# A nanobody on an HTH cro/C1-type domain: the interface, residue by residue

## The starting design and how it sits

The target is an HTH cro/C1-type domain-containing protein from Actinomycetes, and the binder is a nanobody of 113 residues. Domains of this family typically bind DNA. Nothing here was tested in the laboratory: the structures and the effects on binding alike are a model's predictions.

Target sequence: MDTTDQYTQEEIPLSPKGIGTWVRKRRQTLSITQQELATSTNVSRQAIARLEKGSPDVRLSTALDAIQALRGQGNGA

Starting nanobody: DVQLQASGGGSVQAGGSLRLSCVASQNVSSMSFLGWYRQVPGSQRERVALISNLFINPAGSVEGRFTISRDNAKNSIYLQMNNLKPEDSAVYYCRAELGSFYWGQGTQVTVSS

Co-folded model of the target and the binder:
């Protein structure tokens, strides 16, 4: 029986700063601008910038949408 | 590991079209990101187009002149390049992510005025 690993080798730290750093690094690795990620997640670029800085007042939905877009796997499970 | 074979480069006059192809050694449907990049000597590689499995195929890139697509049955991705300009001359690379990132060999595109 295969155990489905819900984490990739790139684990996302569960803190505002950890999420922000992961988002920024992942976006840069994919050569995606903040504006492109913002458009893809239907928020302002400023919201993405706040997310990347680890701001605690970023909406959970914004953080989760950005993470999902940047994982790209389609495996929603 | 993933091996990528890019092809379709060549010489065209300005205003012309080319279609680049990249064949992968594993299912492109399993890859989290697929993309095309280009590089001129002395510069860093520039992202031309990017596609993911989740949902969004970018409609176009580079002023709307380039369109990425994929064919899961042929394990291939494509870059349709229309209305080519001399500044589009570069070596074009496909890139895929499956756990790690993998690069294809470059294919040269040369656009003459």
């Amino acid at each position: 029986m295969d155990t489905t690993d819900q984490y990739t080798q790139e684990e996302i730290p569960l803190s505002p700063k950890g999420i922000g750093t992961w988002v920024r690094k992942r976006r840069q690795t994919l050569s995606i601008t903040q504006q492109e990620l913002a458009t893809s997640t239907n928020v302002s670029r400023q919201a993405i910038a706040r997310l990347e800085k680890g701001s605690p007042d970023v909406r959970l939905s914004t953080a989760l949408d950005a993470i999902q877009a940047l994982r790209g796997q389609g495996n929603g499970a | 590991d993933v091996q990528l074979q890019a092809s379709g480069g060549g010489s065209v006059q300005a205003g012309g079209s080319l279609r680049l192809s990249c064949v992968a050694s594993q299912n492109v449907s399993s890859m989290s990101f697929l993309g095309w990049y280009r590089q001129v000597p002395g510069s860093q590689r520039e992202r031309v187009a990017l596609i993911s499995n989740l949902f969004i195929n970018p409609a176009g890139s580079v002023e709307g002149r380039f369109t990425i697509s994929r064919d899961n049955a042929k394990n291939s991705i494509y870059l349709q390049m229309n209305n080519l300009k001399p500044e589009d001359s570069a070596v074009y690379y496909c890139r895929a992510e499956l756990g790690s990132f993998y690069w294809g060999q470059g294919t040269q595109v040369t656009v003459s005025s």

In the starting model, all three CDRs and part of the framework met the target. In CDR1, Ser32 lay against target Gly72 and Gln73, while Phe33 covered Leu30, Leu70 and Gly72. In CDR2, Leu50 touched target Ile32, Leu54 rested on Gln68 and Gly72, and the backbone of Asn53 hydrogen-bonded to that of Gly72. In CDR3, Glu97 formed a salt bridge with target Arg26, Phe101 covered Thr29 and Leu30, and the Arg95 side chain hydrogen-bonded to the backbone of Thr29. From the framework, Arg47 paired with target Glu36 and Tyr37 reached the backbone of Leu30.

## The tip of CDR2

The first mutant combined p.Asn53Asp and p.Phe55Ile, both in CDR2. It was predicted to improve binding, and both substitutions were carried forward. The contacts do not show why: residue 53 kept its backbone hydrogen bond to target Gly72, and residue 55 had no lasting contact before or after. The credit cannot be divided between the two.

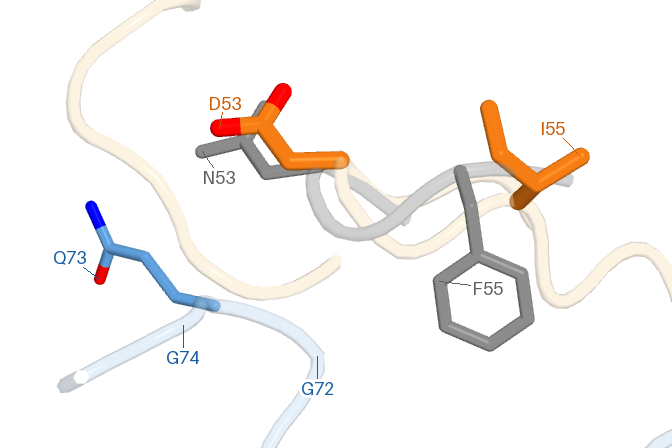
Close-up of p.Asn53Asp and p.Phe55Ile near target Gly72, Gln73 and Gly74, with the old side chains gray, the new ones orange and the target residues blue. Here and below, any dashes link polar atoms that lie close in one sampled model; the discussion ignores those that don't recur across predictions.

## The phenylalanines of CDR1 and CDR3

The next mutant paired p.Phe33Pro in CDR1 with p.Phe101Val in CDR3. It was predicted to destabilize the complex severely, so neither was kept. Phe33 had covered target Arg26, Leu30, Leu70, Arg71 and Gly72; Pro33 reached only Leu30. Val101 lost Thr29 and Leu30, grazing Asp5 instead, and the whole binder shifted. Two smaller side chains probably covered too little greasy surface, though this mutant cannot say which loss mattered more.

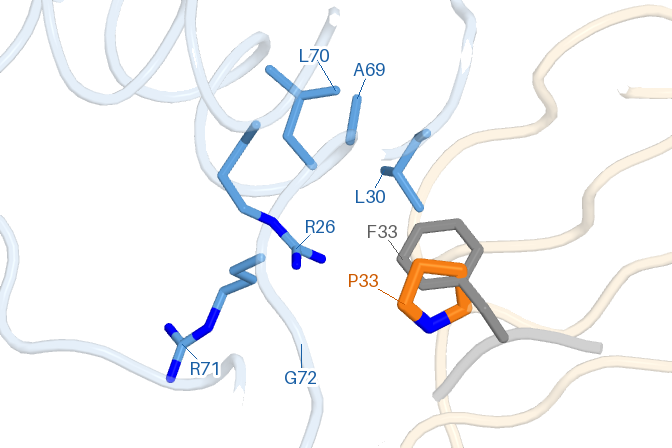
Close-up of p.Phe33Pro with target Arg26, Leu30, Ala69, Leu70, Arg71 and Gly72.

p.Phe101Leu then tested the CDR3 position alone. This substitution was predicted to impair binding, and Phe101 stayed. Where the phenylalanine had rested on target Thr29 and Leu30, the leucine made only slight contact with Thr29. A likely reason is that the aromatic ring covers this patch better than a smaller aliphatic chain.

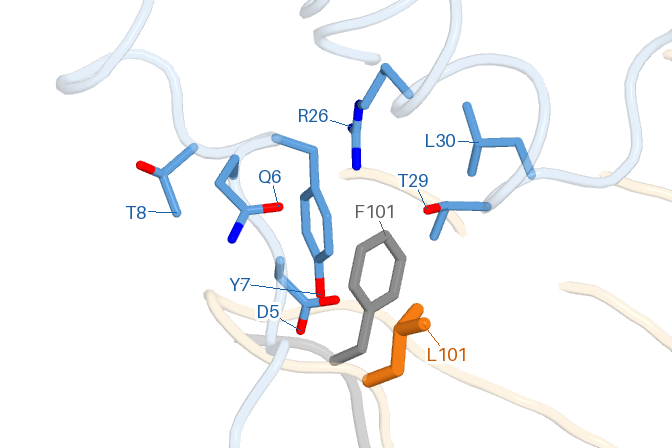
Close-up of p.Phe101Leu with the surrounding target residues, including Thr29 and Leu30.

## CDR2 beside Gly72 and Ala69

Two CDR2 substitutions came together next, p.Ser52Asn and p.Ile56Leu. The pair was predicted to impair binding strongly and was dropped. Asn52 kept only a light touch on target Gly72, and Leu56 held on to Ala69 but lost Ser40. The pose also moved, costing Phe33 its contact with Leu70 and Ser32 its hydrogen bond to Gln9. Neither substitution can be blamed separately.

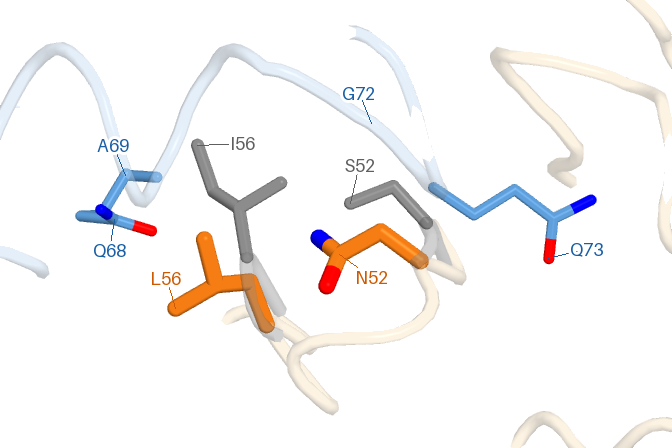
Close-up of p.Ser52Asn and p.Ile56Leu, with the old binder laid onto the new pose, near target Gln68, Ala69, Gly72 and Gln73.

## The CDR3 loop near the target's N-terminal segment

p.Ser100Arg, in CDR3, was predicted to stabilize the complex, and Arg100 joined the best design so far. Ser100 had made no lasting contact. The arginine side chain hydrogen-bonded to the backbone of target Asp5 and lay against Asp5 and Tyr7, while neighboring Glu97 gained a hydrogen bond to Thr8. A positive charge close to acidic Asp5 plausibly helped, even though Ser32 lost its hydrogen bond to Gln9.

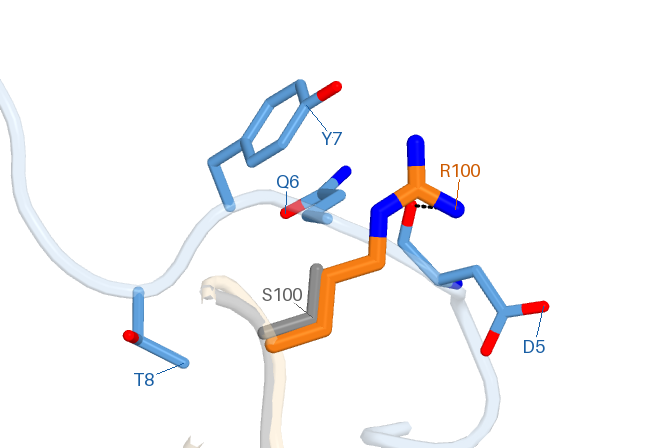
Close-up of p.Ser100Arg with target Asp5, Gln6, Tyr7 and Thr8.

## CDR1 and CDR2 around Gln73

In CDR1, p.Ser30Asn was predicted to leave binding about the same, so Ser30 remained. The serine had only brushed target Gln73; with asparagine, the residue's backbone hydrogen-bonded to it. The new side chain itself added no recorded contact, which may be why little changed.

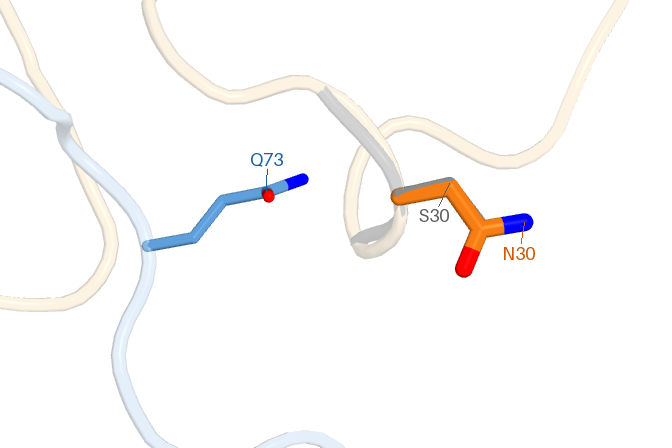
Close-up of p.Ser30Asn with target Gln73.

p.Phe33Leu in CDR1 was then combined with p.Asp53Glu in CDR2. This mutant was predicted to destabilize the complex severely, and both substitutions were discarded. Before, Phe33 had covered target Arg26, Leu30, Leu70 and Gly72, while Asp53 had contacted Gly72, Gln73 and Gly74. The model could not place the mutant reliably, so there are no new contacts to compare, and the pair leaves open which substitution did the harm.

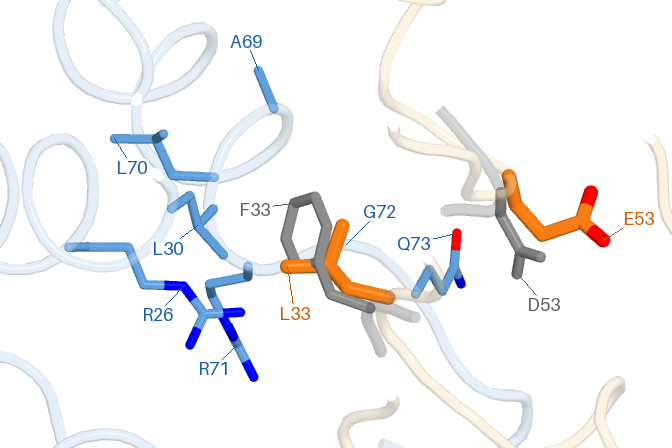
Close-up of p.Phe33Leu and p.Asp53Glu with target residues including Leu30, Leu70, Gly72 and Gln73.

p.Leu54Met, in CDR2, was predicted to make no real difference to binding, and Leu54 was retained. Methionine kept the contacts with target Gln68 and Ala69 but lost the one with Gly74. The two side chains are both hydrophobic and similar in size, which fits the result.

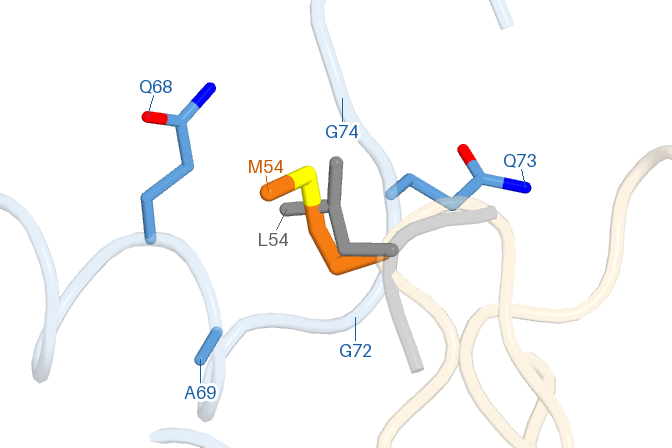
Close-up of p.Leu54Met with target Gln68, Ala69, Gly72, Gln73 and Gly74.

With p.Ser32Leu, in CDR1, binding was predicted to be greatly impaired; Ser32 stayed. The serine had lightly touched target Gln9, Arg26, Arg71, Gly72 and Gln73. Leucine rested more firmly on Gln73 alone, and Arg100 lost its contact with Tyr7. A bulky greasy side chain may suit these largely polar surroundings poorly.

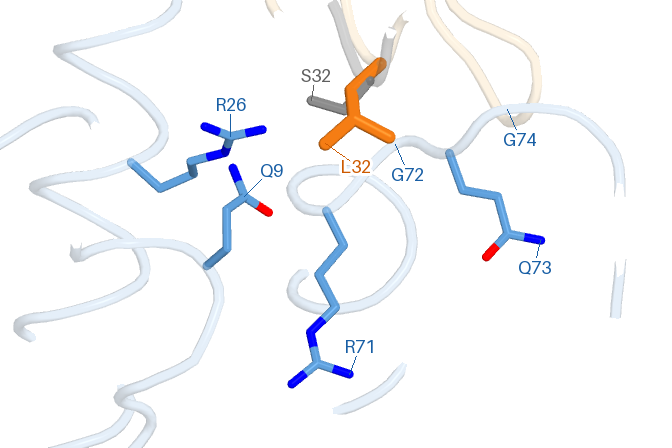
Close-up of p.Ser32Leu with target residues including Gln9, Arg26, Arg71 and Gln73.

## The base of CDR2, Ser32 and Glu97

p.Leu50Phe, in CDR2, was predicted to destabilize the complex severely and was not kept. Leu50 had nestled against target Leu30 and Ile32. No reliable placement emerged for the phenylalanine mutant, so its contacts cannot be read; the larger ring may simply not fit there.

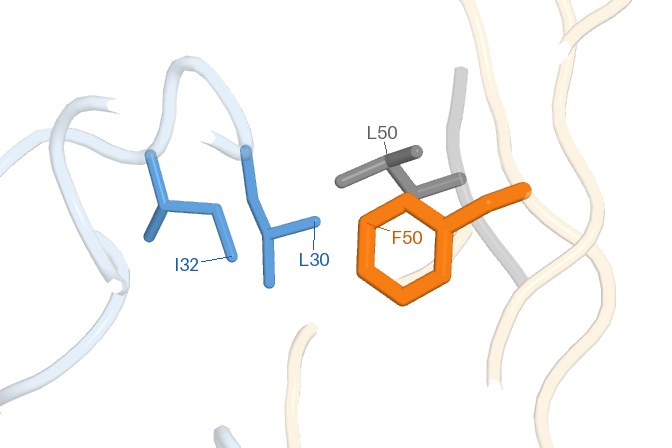
Close-up of p.Leu50Phe with target Leu30 and Ile32.

Ser32 was next shortened by p.Ser32Gly. Again the prediction was a severe loss of binding, and the serine was retained. Glycine still brushed target Gly72 and Gln73 but no longer reached Gln9, Arg26 or Arg71, and in CDR3 both Glu97 and Gly99 lost contacts with Thr8. Losing the small polar side chain may matter, but such light contacts only partly explain so large an effect.

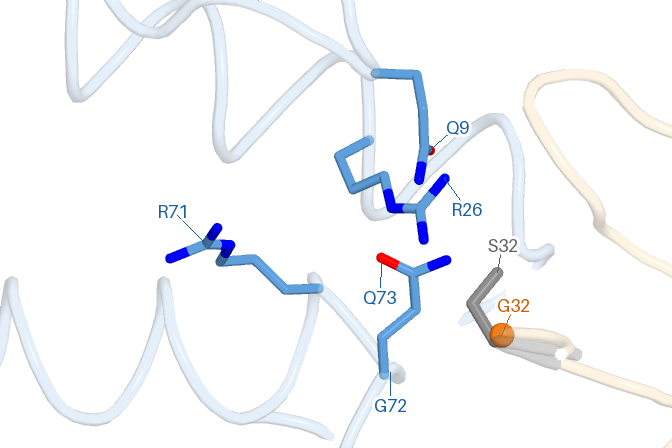
Close-up of p.Ser32Gly with target Gln9, Arg26, Arg71, Gly72 and Gln73.

p.Glu97Ile, in CDR3, was predicted to impair binding severely, so Glu97 stayed. Glutamate had formed a salt bridge with target Arg26 and a hydrogen bond to Thr8. Isoleucine can make neither through its side chain, and the model found no dependable pose for it. Removing the negative charge opposite Arg26 is the likeliest reason.

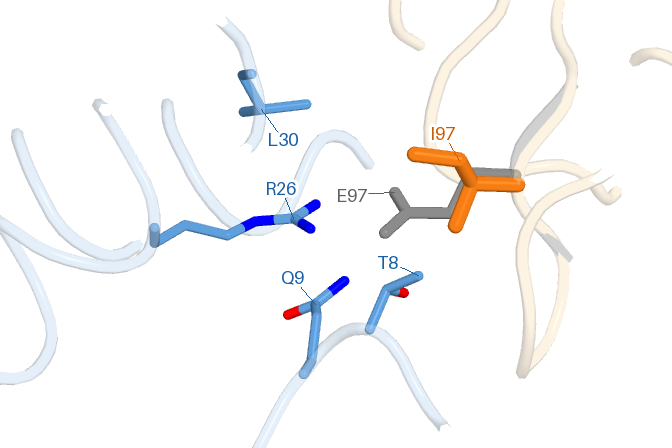
Close-up of p.Glu97Ile, laid onto the earlier design's pose, with target Thr8, Gln9, Arg26 and Leu30.

## The far end of CDR2

p.Asn57Leu was predicted to improve binding, and Leu57 was carried forward. Asn57 had only skimmed target Ile32 and Glu36, whereas leucine settled firmly against both. A hydrophobic side chain beside Ile32 probably suits this spot better than a polar one.

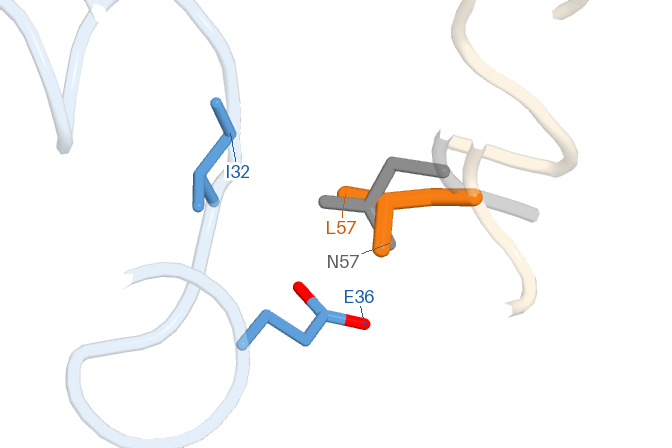
Close-up of p.Asn57Leu with target Ile32 and Glu36.

p.Ile55Leu was predicted to have next to no effect on binding, and Ile55 remained. Isoleucine had rested on target Ala69; leucine traded this for faint touches on Ile32 and Ser40, while the Asp53 side chain gained a hydrogen bond to the backbone of Gly74. The gain and the loss may roughly cancel.

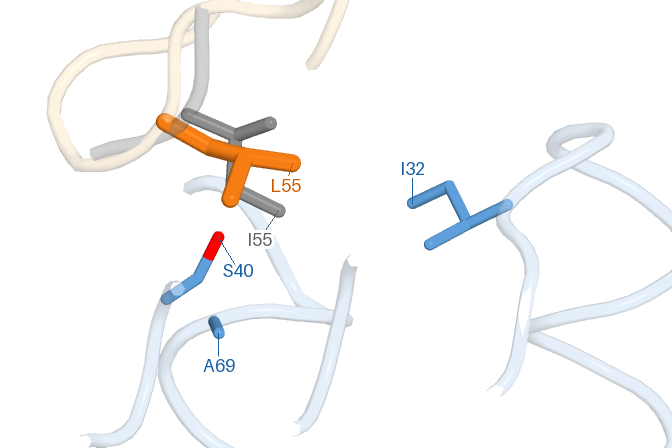
Close-up of p.Ile55Leu with target Ile32, Ser40 and Ala69.

Tested alone, p.Asp53Glu was predicted to leave binding much as it was, and Asp53 was kept. Asp53 had lain against target Gln73; Glu53 instead hydrogen-bonded to the backbones of Gly72 and Gly74. Both residues carry a negative charge, consistent with the small effect. This also casts suspicion on p.Phe33Leu in the earlier pair, although the background now differed.

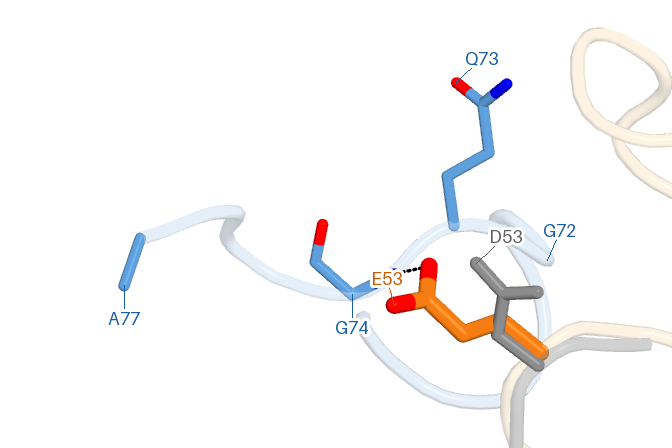
Close-up of p.Asp53Glu with target Gly72, Gln73, Gly74 and Ala77.

## CDR3 beside Thr8, and CDR2 at Ile32 and Gln73

p.Gly99Phe, in CDR3, was predicted to leave binding nearly unchanged, so Gly99 stayed. Its backbone hydrogen bonds to target Thr8 survived, and the new ring also met Tyr7. That extra aromatic contact seemingly added little.

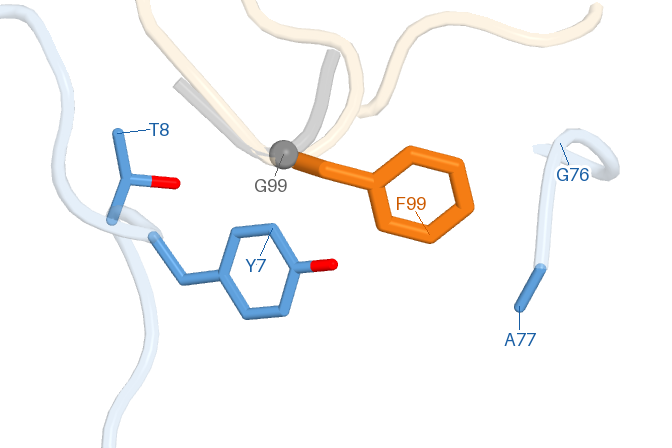
Close-up of p.Gly99Phe with target Tyr7, Thr8, Gly76 and Ala77.

p.Leu50Ile was predicted to impair binding, and Leu50 was retained. Isoleucine still touched target Ile32, but Phe33 lost Arg26 and Ile55 lost Ala69. Since the two side chains are equally greasy and equal in size, the position may be sensitive to side-chain shape.

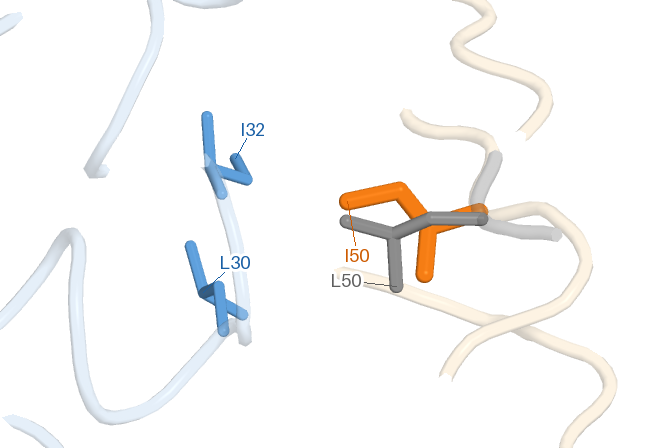
Close-up of p.Leu50Ile with target Leu30 and Ile32.

p.Asp53Asn was predicted to cause no meaningful change in binding, and Asp53 stayed. Asparagine swapped the contact with target Gln73 for light touches on Gly72 and Asn75, while Ser32 moved onto Gly72. A negative charge at this position therefore seems dispensable.

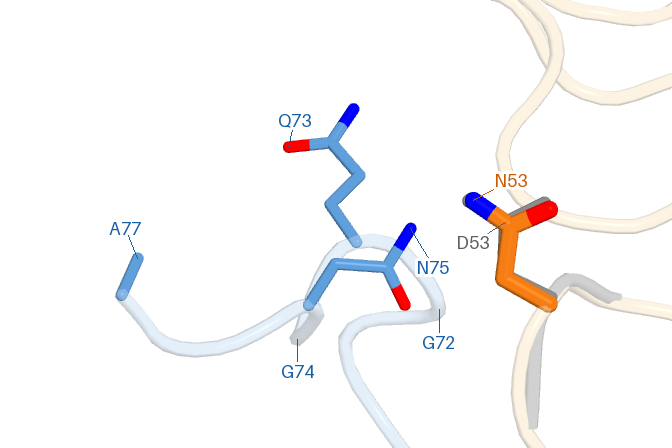
Close-up of p.Asp53Asn with target residues including Gly72, Gln73 and Asn75.

## The final complex

The overall best design was the one reached with p.Asn57Leu. It carried Asp53, Ile55, Leu57 and Arg100, and was predicted to bind far better than the starting nanobody.

Final nanobody: DVQLQASGGGSVQAGGSLRLSCVASQNVSSMSFLGWYRQVPGSQRERVALISDLIILPAGSVEGRFTISRDNAKNSIYLQMNNLKPEDSAVYYCRAELGRFYWGQGTQVTVSS

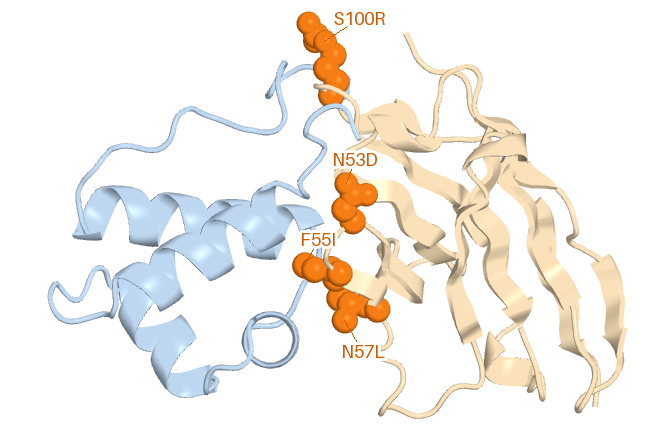
The whole final complex, with the target pale blue, the binder pale orange and the side chains that differ from the start shown as orange spheres.

## What this target wants from a binder

The predictions favor a hydrophobic core flanked by matched charges. Binder position 101 wants an aromatic ring over target Thr29 and Leu30. Phe33 looks equally valuable against Leu30 and Leu70, but it was replaced only alongside other residues, so that lesson is less certain. Position 50 favors leucine beside Ile32, over both a larger ring and a branched isomer, and position 57 favors leucine over asparagine.

Charge matters at the CDR3 contacts: a negative side chain at 97 to face target Arg26, and a positive one at 100 near Asp5. Position 32 calls for serine, with both a bulky greasy residue and glycine best avoided, though the contacts only partly say why.

Other positions look forgiving. Residue 53 accepted aspartate, glutamate or asparagine, residue 54 leucine or methionine, residue 55 isoleucine or leucine, residue 30 serine or asparagine, and residue 99 glycine or phenylalanine, all with little predicted change. Changing Ser52 and Ile56 together is best avoided; which of them matters remains open.